Minibinder edits against Listeria FolD

The surface the binder covers is a spread of helices, loops and a few strand positions on bifunctional protein FolD from Listeria monocytogenes serovar 1/2a. Every structure and binding effect below is computed, and none is measured.

Target sequence: MGEIIDGKKLAKEIQEKVTREVAELVKEGKQPGLAVVLVGDNQASRTYVRNKQKRTEEAGMKSVLIELPENVTEEKLLSVVEELNEDKTIHGILVQLPLPEHISEEKVIDTISFDKDVDGFHPVNVGNLFIGKDSFVPCTPAGIIELIKSTGTQIEGKRAVVIGRSNIVGKPVAQLLLNENATVTIAHSRTKDLPQVAKEADILVVATGLAKFVKKDYIKPGAIVIDVGMDRDENNKLCGDVDFDDVVQEAGFITPVPGGVGPMTITMLLANTLKAAKRIWKMN

Starting binder, 64 residues: MSWSKEEIDKFIEAMKNPDAVREIYEEALEKYGDPDEAQEALIDVLSLPGQIPLGNPNAKPLEF

Co-folded model of the target and the binder:
Amino acid sequence: MGEIIDGKKLAKEIQEKVTREVAELVKEGKQPGLAVVLVGDNQASRTYVRNKQKRTEEAGMKSVLIELPENVTEEKLLSVVEELNEDKTIHGILVQLPLPEHISEEKVIDTISFDKDVDGFHPVNVGNLFIGKDSFVPCTPAGIIELIKSTGTQIEGKRAVVIGRSNIVGKPVAQLLLNENATVTIAHSRTKDLPQVAKEADILVVATGLAKFVKKDYIKPGAIVIDVGMDRDENNKLCGDVDFDDVVQEAGFITPVPGGVGPMTITMLLANTLKAAKRIWKMN
Amino acid sequence: MSWSKEEIDKFIEAMKNPDAVREIYEEALEKYGDPDEAQEALIDVLSLPGQIPLGNPNAKPLEF
């Protein structure tokens, strides 16, 4: 039986380290600040934002929430973002997506200063990730790398297979693994002989969005298996993209669903905010 | 700070598939045995990319 990669525990450990570092900086009069912009009054979006604000405050950071009406103009929203760009007390800026249809998400993302782009969506950060230059990395891919590292595995020289090619997970995870000197294959729905391709992996990242898609015939014995998906099985029970019960005996390490990748997301946002503050203060 | 039962109920009922989301919450509560931890687990789960089948309007799709 493979070892469980406990994402909830790892996220807690990382947040405790961030919190301790923030506390030391605050003693020196340096408090990291995160601003979140919420457009509209969707209850689900409001709940996500309240949770981000709670976690930011628990880490000892300044938390600013700017609420704008759903009918806010694009010009006004961009003006608010520009004010935050110039605010020296704010080091990370996040605009909660999705935005109303009359507002270009691309324009808003491009307007956020790349030095404060803690979501890692700005083209400068995307480009820097690709070329191996220091950048903000999107939270889920960053969390996946931390989960892999928590096994004690040296990524360099390993064969890594990423099943999925989204801009939000598959592509950035593949690039991060390449930057750590893995041999990386990106596989997807058009890949021929997918089980055989996947079985070459020492590190397998699965981001298909298809319930229990990956079975034991995809798994190299002893592999690290990272399940990104969140699905429902035929019995309407919570599961991932990996058939956990089928795979767990072949895997060396495996993330569960829930309790694997999901817990990492907000913690990595806080880590990016701390990083942004330190870069702005030139504390490298 | 945990949310009240009413806040959790309002969150779940805002989803496109409230029954499935409530089942996730109850599964987390059984697994962790602590309402505060179950609440955090639910939010962390629903923050993952590709939660469109559960009816989270803010989720971005995965691409296979």
């Amino acid at each position: 039986m493979g070892e469980i990669i406990d994402g909830k525990k790892l996220a807690k450990e990382i947040q405790e380290k961030v919190t301790r570092e923030v506390a030391e900086l605050v003693k020196e009069g340096k408090q990291p600040g995160l601003a979140v912009v919420l457009v509209g009054d969707n209850q689900a979006s409001r709940t996500y934002v309240r949770n981000k604000q709670k976690r930011t405050e628990e880490a000892g950071m300044k938390s600013v929430l700017i609420e704008l009406p759903e009918n806010v103009t694009e010009e006004k929203l961009l003006s608010v973002v520009e004010e935050l760009n110039e605010d020296k007390t704010i080091h990370g800026i996040l605009v909660q997506l999705p935005l109303p249809e009359h507002i270009s998400e691309e324009k808003v993302i491009d307007t956020i200063s790349f030095d404060k782009d803690v979501d890692g969506f700005h083209p400068v950060n995307v480009g820097n990730l690709f070329i191996g230059k220091d950048s903000f990395v999107p939270c889920t891919p960053a969390g996946i790398i931390e989960l892999i590292k928590s096994t004690g595995t040296q990524i360099e020289g390993k064969r890594a297979v990423v099943i999925g090619r989204s801009n939000i997970v598959g592509k950035p995870v593949a690039q991060l693994l390449l930057n750590e000197n893995a041999t990386v294959t990106i596989a997807h729905s058009r890949t021929k002989d997918l089980p055989q391709v996947a079985k070459e992996a020492d590190i397998l990242v699965v981001a298909t969005g298809l319930a229990k898609f990956v079975k034991k015939d995809y798994i190299k014995p002893g592999a690290i298996v990272i399940d990104v998906g969140m699905d429902r099985d035929e019995n309407n029970k919570l599961c991932g993209d990996v058939d956990f019960d089928d795979v767990v005996q072949e895997a060396g390490f495996i993330t569960p669903v829930p309790g694997g990748v999901g817990p990492m997301t907000i913690t990595m946002l806080l880590a990016n905010t701390l990083k942004a503050a330190k870069r702005i203060w030139k504390m490298n | 700070m945990s949310w009240s039962k009413e806040e959790i109920d309002k969150f779940i009922e805002a989803m496109k598939n409230p029954d499935a989301v409530r089942e996730i919450y109850e599964e987390a509560l059984e697994k962790y045995g602590d309402p505060d931890e179950a609440q955090e687990a639910l939010i962390d789960v629903l923050s993952l990319p590709g939660q469109i089948p559960l009816g989270n309007p803010n989720a971005k799709p995965l691409e296979f």

A script chooses the edits. Each trial modifies the best design so far, called the baseline, and is compared with it.

Trial 1. S2D/V45L edits the binder's opening loop and third helix. The starting design has no reliable pose, so neither old residue has assignable contacts. The variant behaves as an improved binder in the prediction and becomes the baseline. Binder Leu45 packs against target Met230, Leu238 and Pro258, while binder Asp2 only grazes target Lys54. Leucine filling a nonpolar patch is the likelier cause, though the edits are not separated.

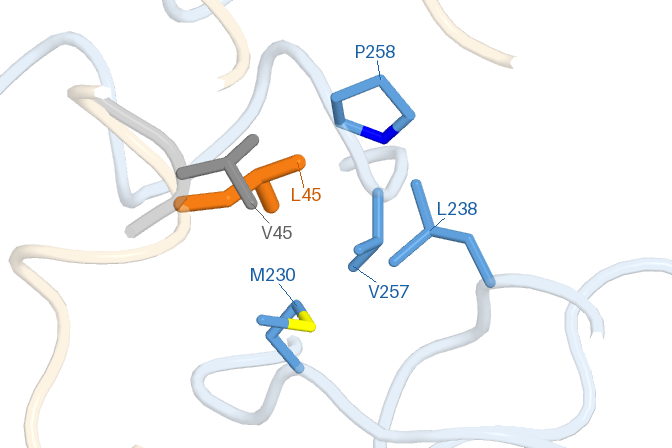
V45L near target Met230, Leu238, Val257 and Pro258, with the old side chain gray, the new one orange and target residues blue. The close-ups each come from a single predicted structure, whose polar contacts are dashed; some don't hold up in repeat predictions, and the text doesn't count them.

Trial 2. A20L/N58F replaces helix 2 Ala20, whose backbone hydrogen-bonds to target Arg232, and loop Asn58, which bonds to the backbone of target Leu97 and rests on Leu97 and Pro98. Predicted recognition of the target is poorer, and the baseline stands. No dependable pose emerges. Phenylalanine cannot make the asparagine's hydrogen bond, and either larger side chain may crowd its site.

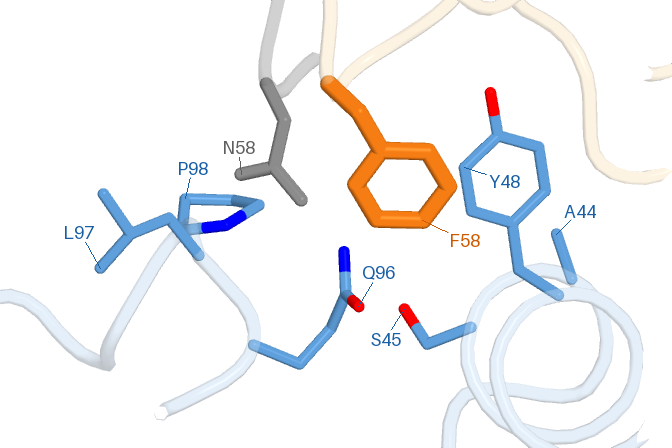
N58F beside target Tyr48, Leu97 and Pro98.

Trial 3. E27K/F64T changes helix 2 Glu27, which lies against target Lys237 and Leu238 and bonds to the latter's backbone. It also changes terminal Phe64, nested among target Ile163, His188, Ser189, Leu194, Thr208, Leu210 and Phe213. The result is a large predicted affinity loss, and the pair is dropped. The pose becomes uncertain. Threonine probably leaves the pocket underfilled, while the new lysine would put a positive charge beside target Lys237.

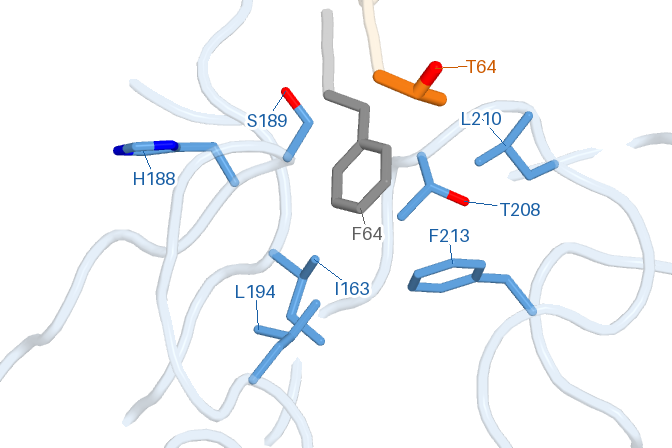
F64T laid onto the earlier pose, among target Ile163, His188, Leu194, Leu210 and Phe213.

Trial 4. M15F swaps a loop methionine that rests on target Ala44. The modelled association is on par with the baseline, so the edit is not kept. The ring only skims target Ala44 and Tyr48, and a few contacts elsewhere come and go. This position seems too peripheral for an aromatic group to add much.

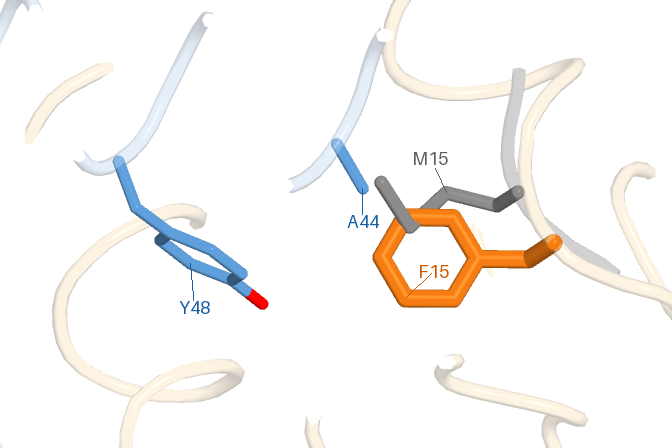
M15F near target Ala44 and Tyr48.

Trial 5. A14W/S47L enlarges helix 1 Ala14, which sits against target Gln43, and helix 3 Ser47, which brushes target Tyr48 and Thr265. Adding these edits is expected to weaken binding, and both are discarded. The binder can no longer be placed reliably. One or both sites may lack room for a bulky group.

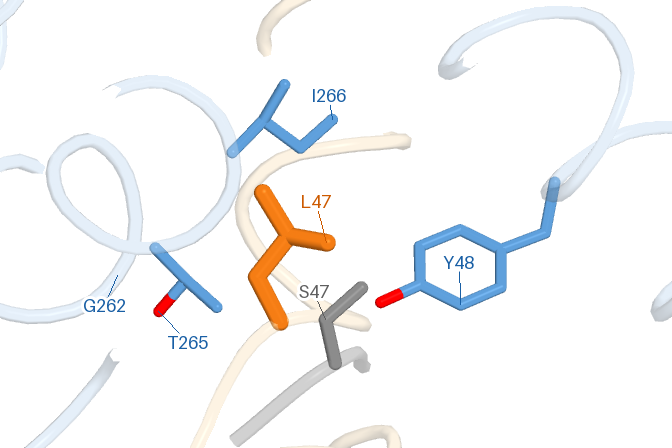
S47L near target Tyr48, Gly262, Thr265 and Ile266.

Trial 6. K31R/Q51E alters helix 2 Lys31, which leans on target Pro258, and loop Gln51, which touches target Met230 and hydrogen-bonds to its backbone. The pair probably leaves the binder holding less tightly, by prediction, and is set aside. No trustworthy pose remains. Glutamate lacks glutamine's hydrogen-bond donor and brings charge to a nonpolar neighbor, a plausible cost, though the arginine may also contribute.

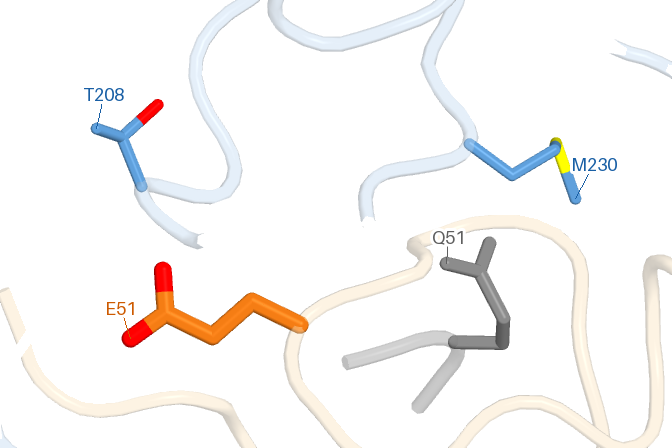
Q51E laid onto the earlier pose, near target Thr208 and Met230.

Trial 7. E23S shortens helix 2 Glu23, which forms a salt bridge with target Arg232 and a hydrogen bond with target Asn236. The variant is computed to be an improved binder and becomes the baseline. Binder Ser23 hydrogen-bonds to target Arg232. The contacts alone do not explain the gain; perhaps serine is cheaper to immobilize and strip of water than a long, charged side chain.

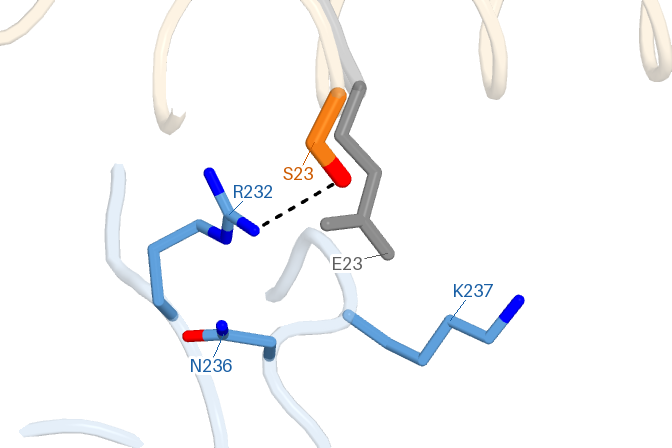
E23S beside target Arg232, Asn236 and Lys237.

Trial 8. E7W/Y32D replaces helix 1 Glu7, salt-bridged to target Arg50, and helix 2 Tyr32, which packs against target Pro258. Predicted recognition is far poorer, and neither edit stays. The model finds no convincing pose. Losing a charge pair and losing a ring against proline could each hurt, and their shares are unknown.

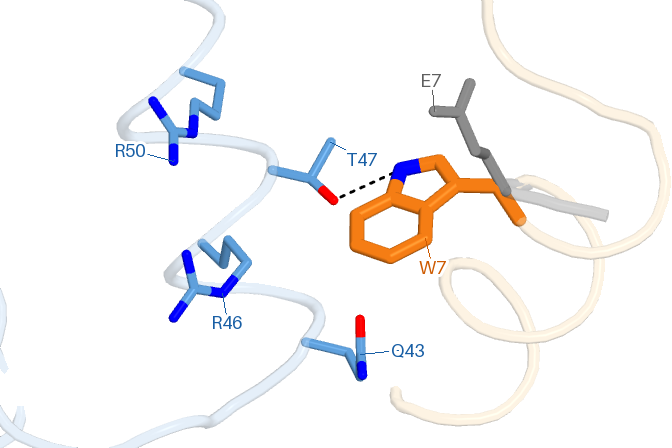
E7W near target Gln43, Arg46, Thr47 and Arg50.

Trial 9. W3F/L45V trims loop Trp3, which touches target Thr47, and restores valine in place of Leu45, which meets target Met230, Leu238 and Pro258. Predicted affinity falls sharply, so the baseline is unchanged. Binder Phe3 reaches target Thr47, Arg50 and Asn51, but binder Val45 misses target Leu238. Binder Lys31 and Tyr32 also leave target Pro258. Valine appears too short to hold this patch together, consistent with trial 1, although W3F is a confounder.

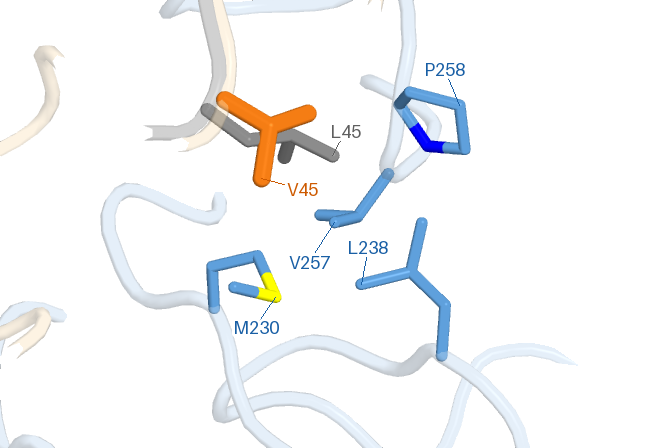
L45V near target Met230, Leu238, Val257 and Pro258.

Trial 10. L45I/L48A changes the same Leu45 and loop Leu48, which lies on target Val261 and Gly262. The modelled association is strongly disfavored relative to the baseline, and the pair is rejected. Binder Ile45 keeps the leucine's partners, whereas binder Ala48 gives up its old ones and touches target Met230. Binder Phe11, Ile24 and Tyr32 lose packing too. A gap at position 48 may be responsible, or isoleucine's branching may fit poorly within the helix.

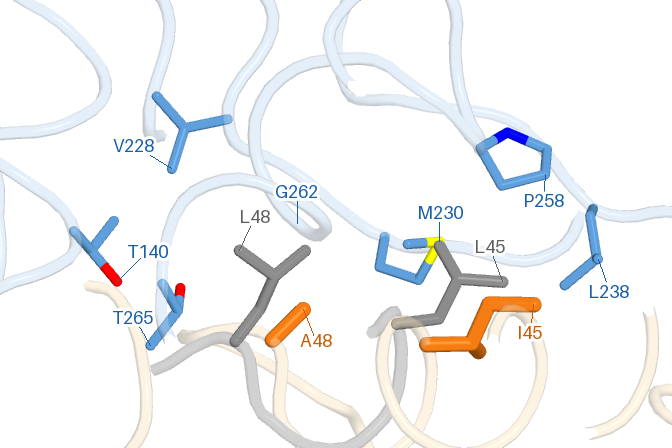
L45I/L48A near target Met230, Leu238, Pro258 and Gly262.

Trial 11. L46M/P53D edits helix 3 Leu46, which packs against target Tyr48, and loop Pro53, which has no persistent target contact. These edits are expected to tighten binding, and both enter the baseline. The backbone of binder Met46 hydrogen-bonds to target Tyr48, while binder Asp53 still has no regular partner. Binder Ile24 reaches target Leu238 and binder Asn58 bonds to target Ser45, though binder Ala20 loses its bond to target Arg232. Flexible methionine may let the interface settle, or the aspartate may act through loop shape.

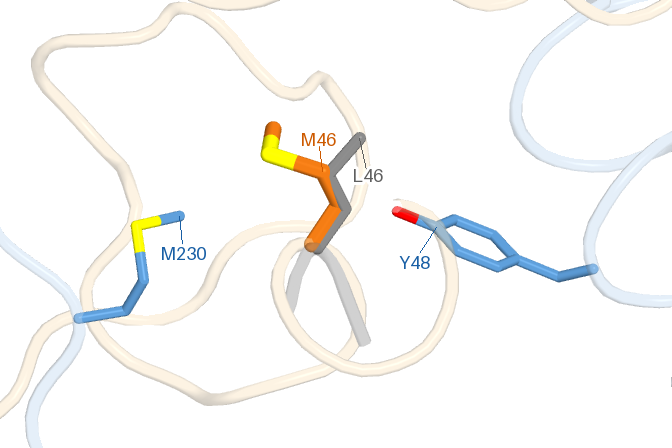
L46M near target Tyr48 and Met230.

Trial 12. F11L/S23F replaces helix 1 Phe11, which covers target Ala44, Thr47 and Tyr48, and Ser23, now only lightly touching target Arg232 and Asn236. The variant is predicted to bind much less tightly and is not retained. Binder Leu11 falls short of target Tyr48. Binder Phe23 lands on target Asn236 and Lys237, and binder Glu27 loses its hold on target Leu238. Likely costs are the missing ring at position 11 and the bulk at position 23.

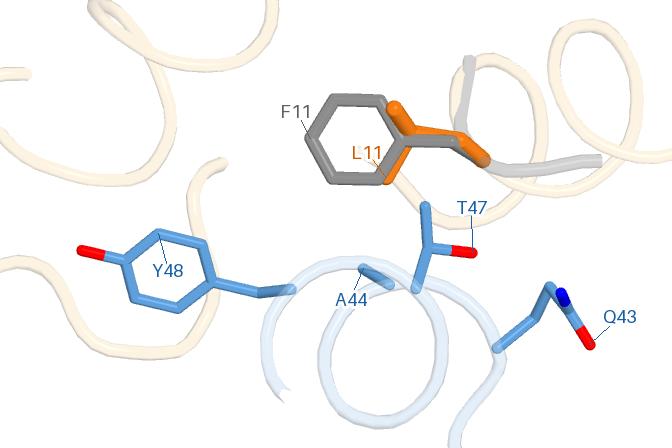
F11L near target Gln43, Ala44, Thr47 and Tyr48.

Trial 13. M15F/A28L revisits Met15, now just skirting target Ala44 and Tyr48, and enlarges helix 2 Ala28, which makes no lasting target contact. In the prediction the variant behaves as an improved binder, and both edits carry forward. Binder Phe15 remains marginal, but binder Leu28 reaches target Pro258, and binder Met46 packs against target Tyr48 and Met230. Since M15F alone was neutral on an earlier baseline, the added nonpolar cover from Leu28 is the likelier source.

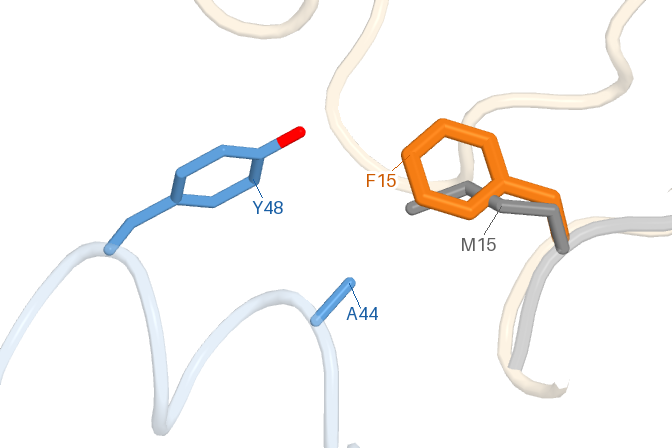
M15F beside target Ala44 and Tyr48.

Trial 14. D44Q/P57D changes helix 3 Asp44, which sits against target Gly262 and Pro263, and loop Pro57, which rests on target Asn42 and Ala44. Computed recognition is much poorer, and the baseline holds. The pose shifts: binder Gln44 keeps only target Gly262, and binder Asp57 bonds to the backbone of target Cys139 and Thr140. Removing proline may free the loop to wander, and the charge lost at position 44 may also matter.

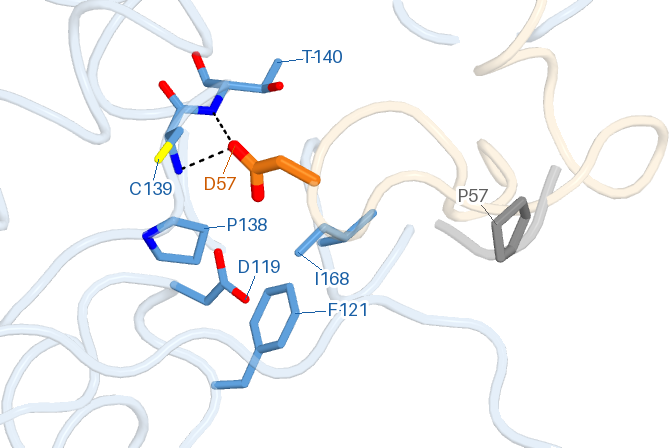
P57D with the old binder laid onto the variant's pose, near target Pro138, Cys139 and Thr140.

Trial 15. D44A alone removes the carboxylate next to target Gly262 and Pro263. Predicted affinity drops steeply, and the edit is abandoned. No secure pose is found. These target residues begin a helix, where exposed backbone amides often favor a negative charge. That would fit the results for both neutral replacements, alanine and glutamine, though it remains an inference.

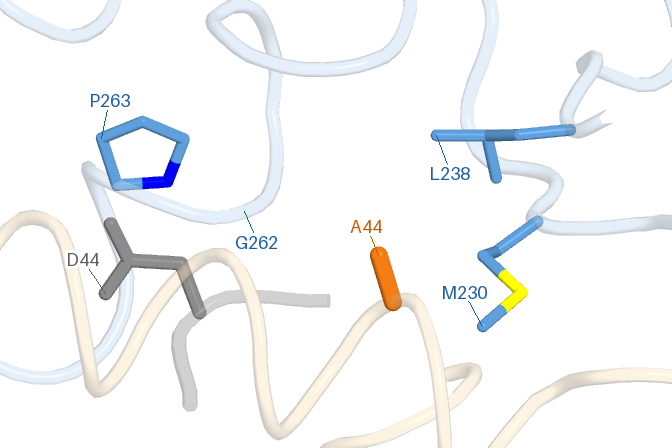
D44A laid onto the earlier pose, near target Gly262 and Pro263.

Trial 16. K10Y/M46K replaces helix 1 Lys10, which touches target Gln43, and Met46, which contacts target Tyr48 and Met230. The predicted association is heavily disfavored, so the baseline stays. Binder Tyr10 keeps the old contact. Binder Lys46 still touches target Tyr48 and bonds to the backbone of target Ala44, but leaves target Met230. Binder Phe11 slips off target Tyr48, and binder Asp53 nears the like charge of target Asp231. A charge at position 46 plausibly disturbs this nonpolar packing, though K10Y is not excluded.

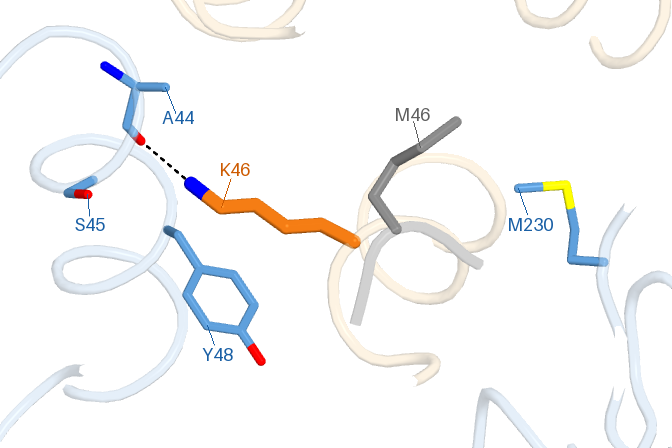
M46K near target Ala44, Ser45, Tyr48 and Met230.

Trial 17. A14I/E63W enlarges Ala14, now against target Gln43 and Ala44, and loop Glu63, which lies on target Arg165 and Ser166 with a backbone-to-backbone bond to Arg165. The pair is expected to make binding far weaker and is not adopted. Both new residues keep the old contacts, but binder Phe64 loses its backbone bond to target Arg165 and binder Asn58 leaves target Pro98. These small shifts hardly explain so large a drop. Crowding at position 14, or loss of negative charge near the arginine, may contribute.

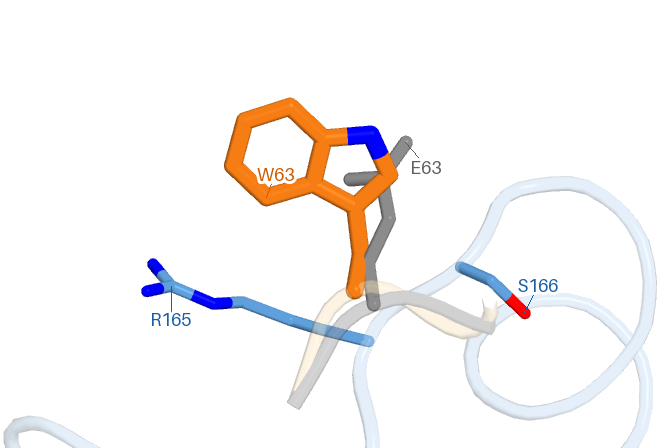
E63W beside target Arg165 and Ser166.

The overall best design comes from trial 13 and carries S2D/M15F/E23S/A28L/V45L/L46M/P53D. It has a confidently modelled interface and is predicted to bind far better than the start.

Final binder: MDWSKEEIDKFIEAFKNPDAVRSIYEELLEKYGDPDEAQEALIDLMSLPGQIDLGNPNAKPLEF

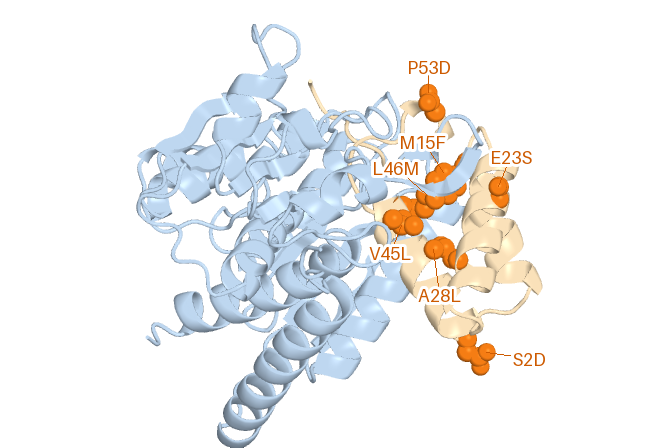
The whole final complex, with the target pale blue, the binder pale orange and side chains that differ from the start as orange spheres.

The predictions favor nonpolar cover over target Met230, Leu238 and Pro258, supplied by binder Leu45 and Leu28 with Ile24 and Tyr32, and flanked by Leu48 on target Val261 and Gly262. Around target Tyr48 they favor an aromatic at binder position 11 and an uncharged, flexible residue at 46. Binder Phe64 fills the pocket lined by target Ile163, Leu194, Leu210 and Phe213.

Among polar binder positions, the clearest preferences are aspartate at 44 and serine over glutamate at 23, each tested alone. Evidence from paired edits supports keeping binder Glu7, Glu27 and Glu63 near basic target residues, Gln51 and Asn58 for hydrogen bonds to the target backbone, and Pro57 in the loop. The predictions most clearly disfavor removing the charge at 44. With less certainty about the individual edit, they also disfavor shrinking positions 11, 45, 48 or 64, adding bulk at 14 or 23, and placing a charge at 46.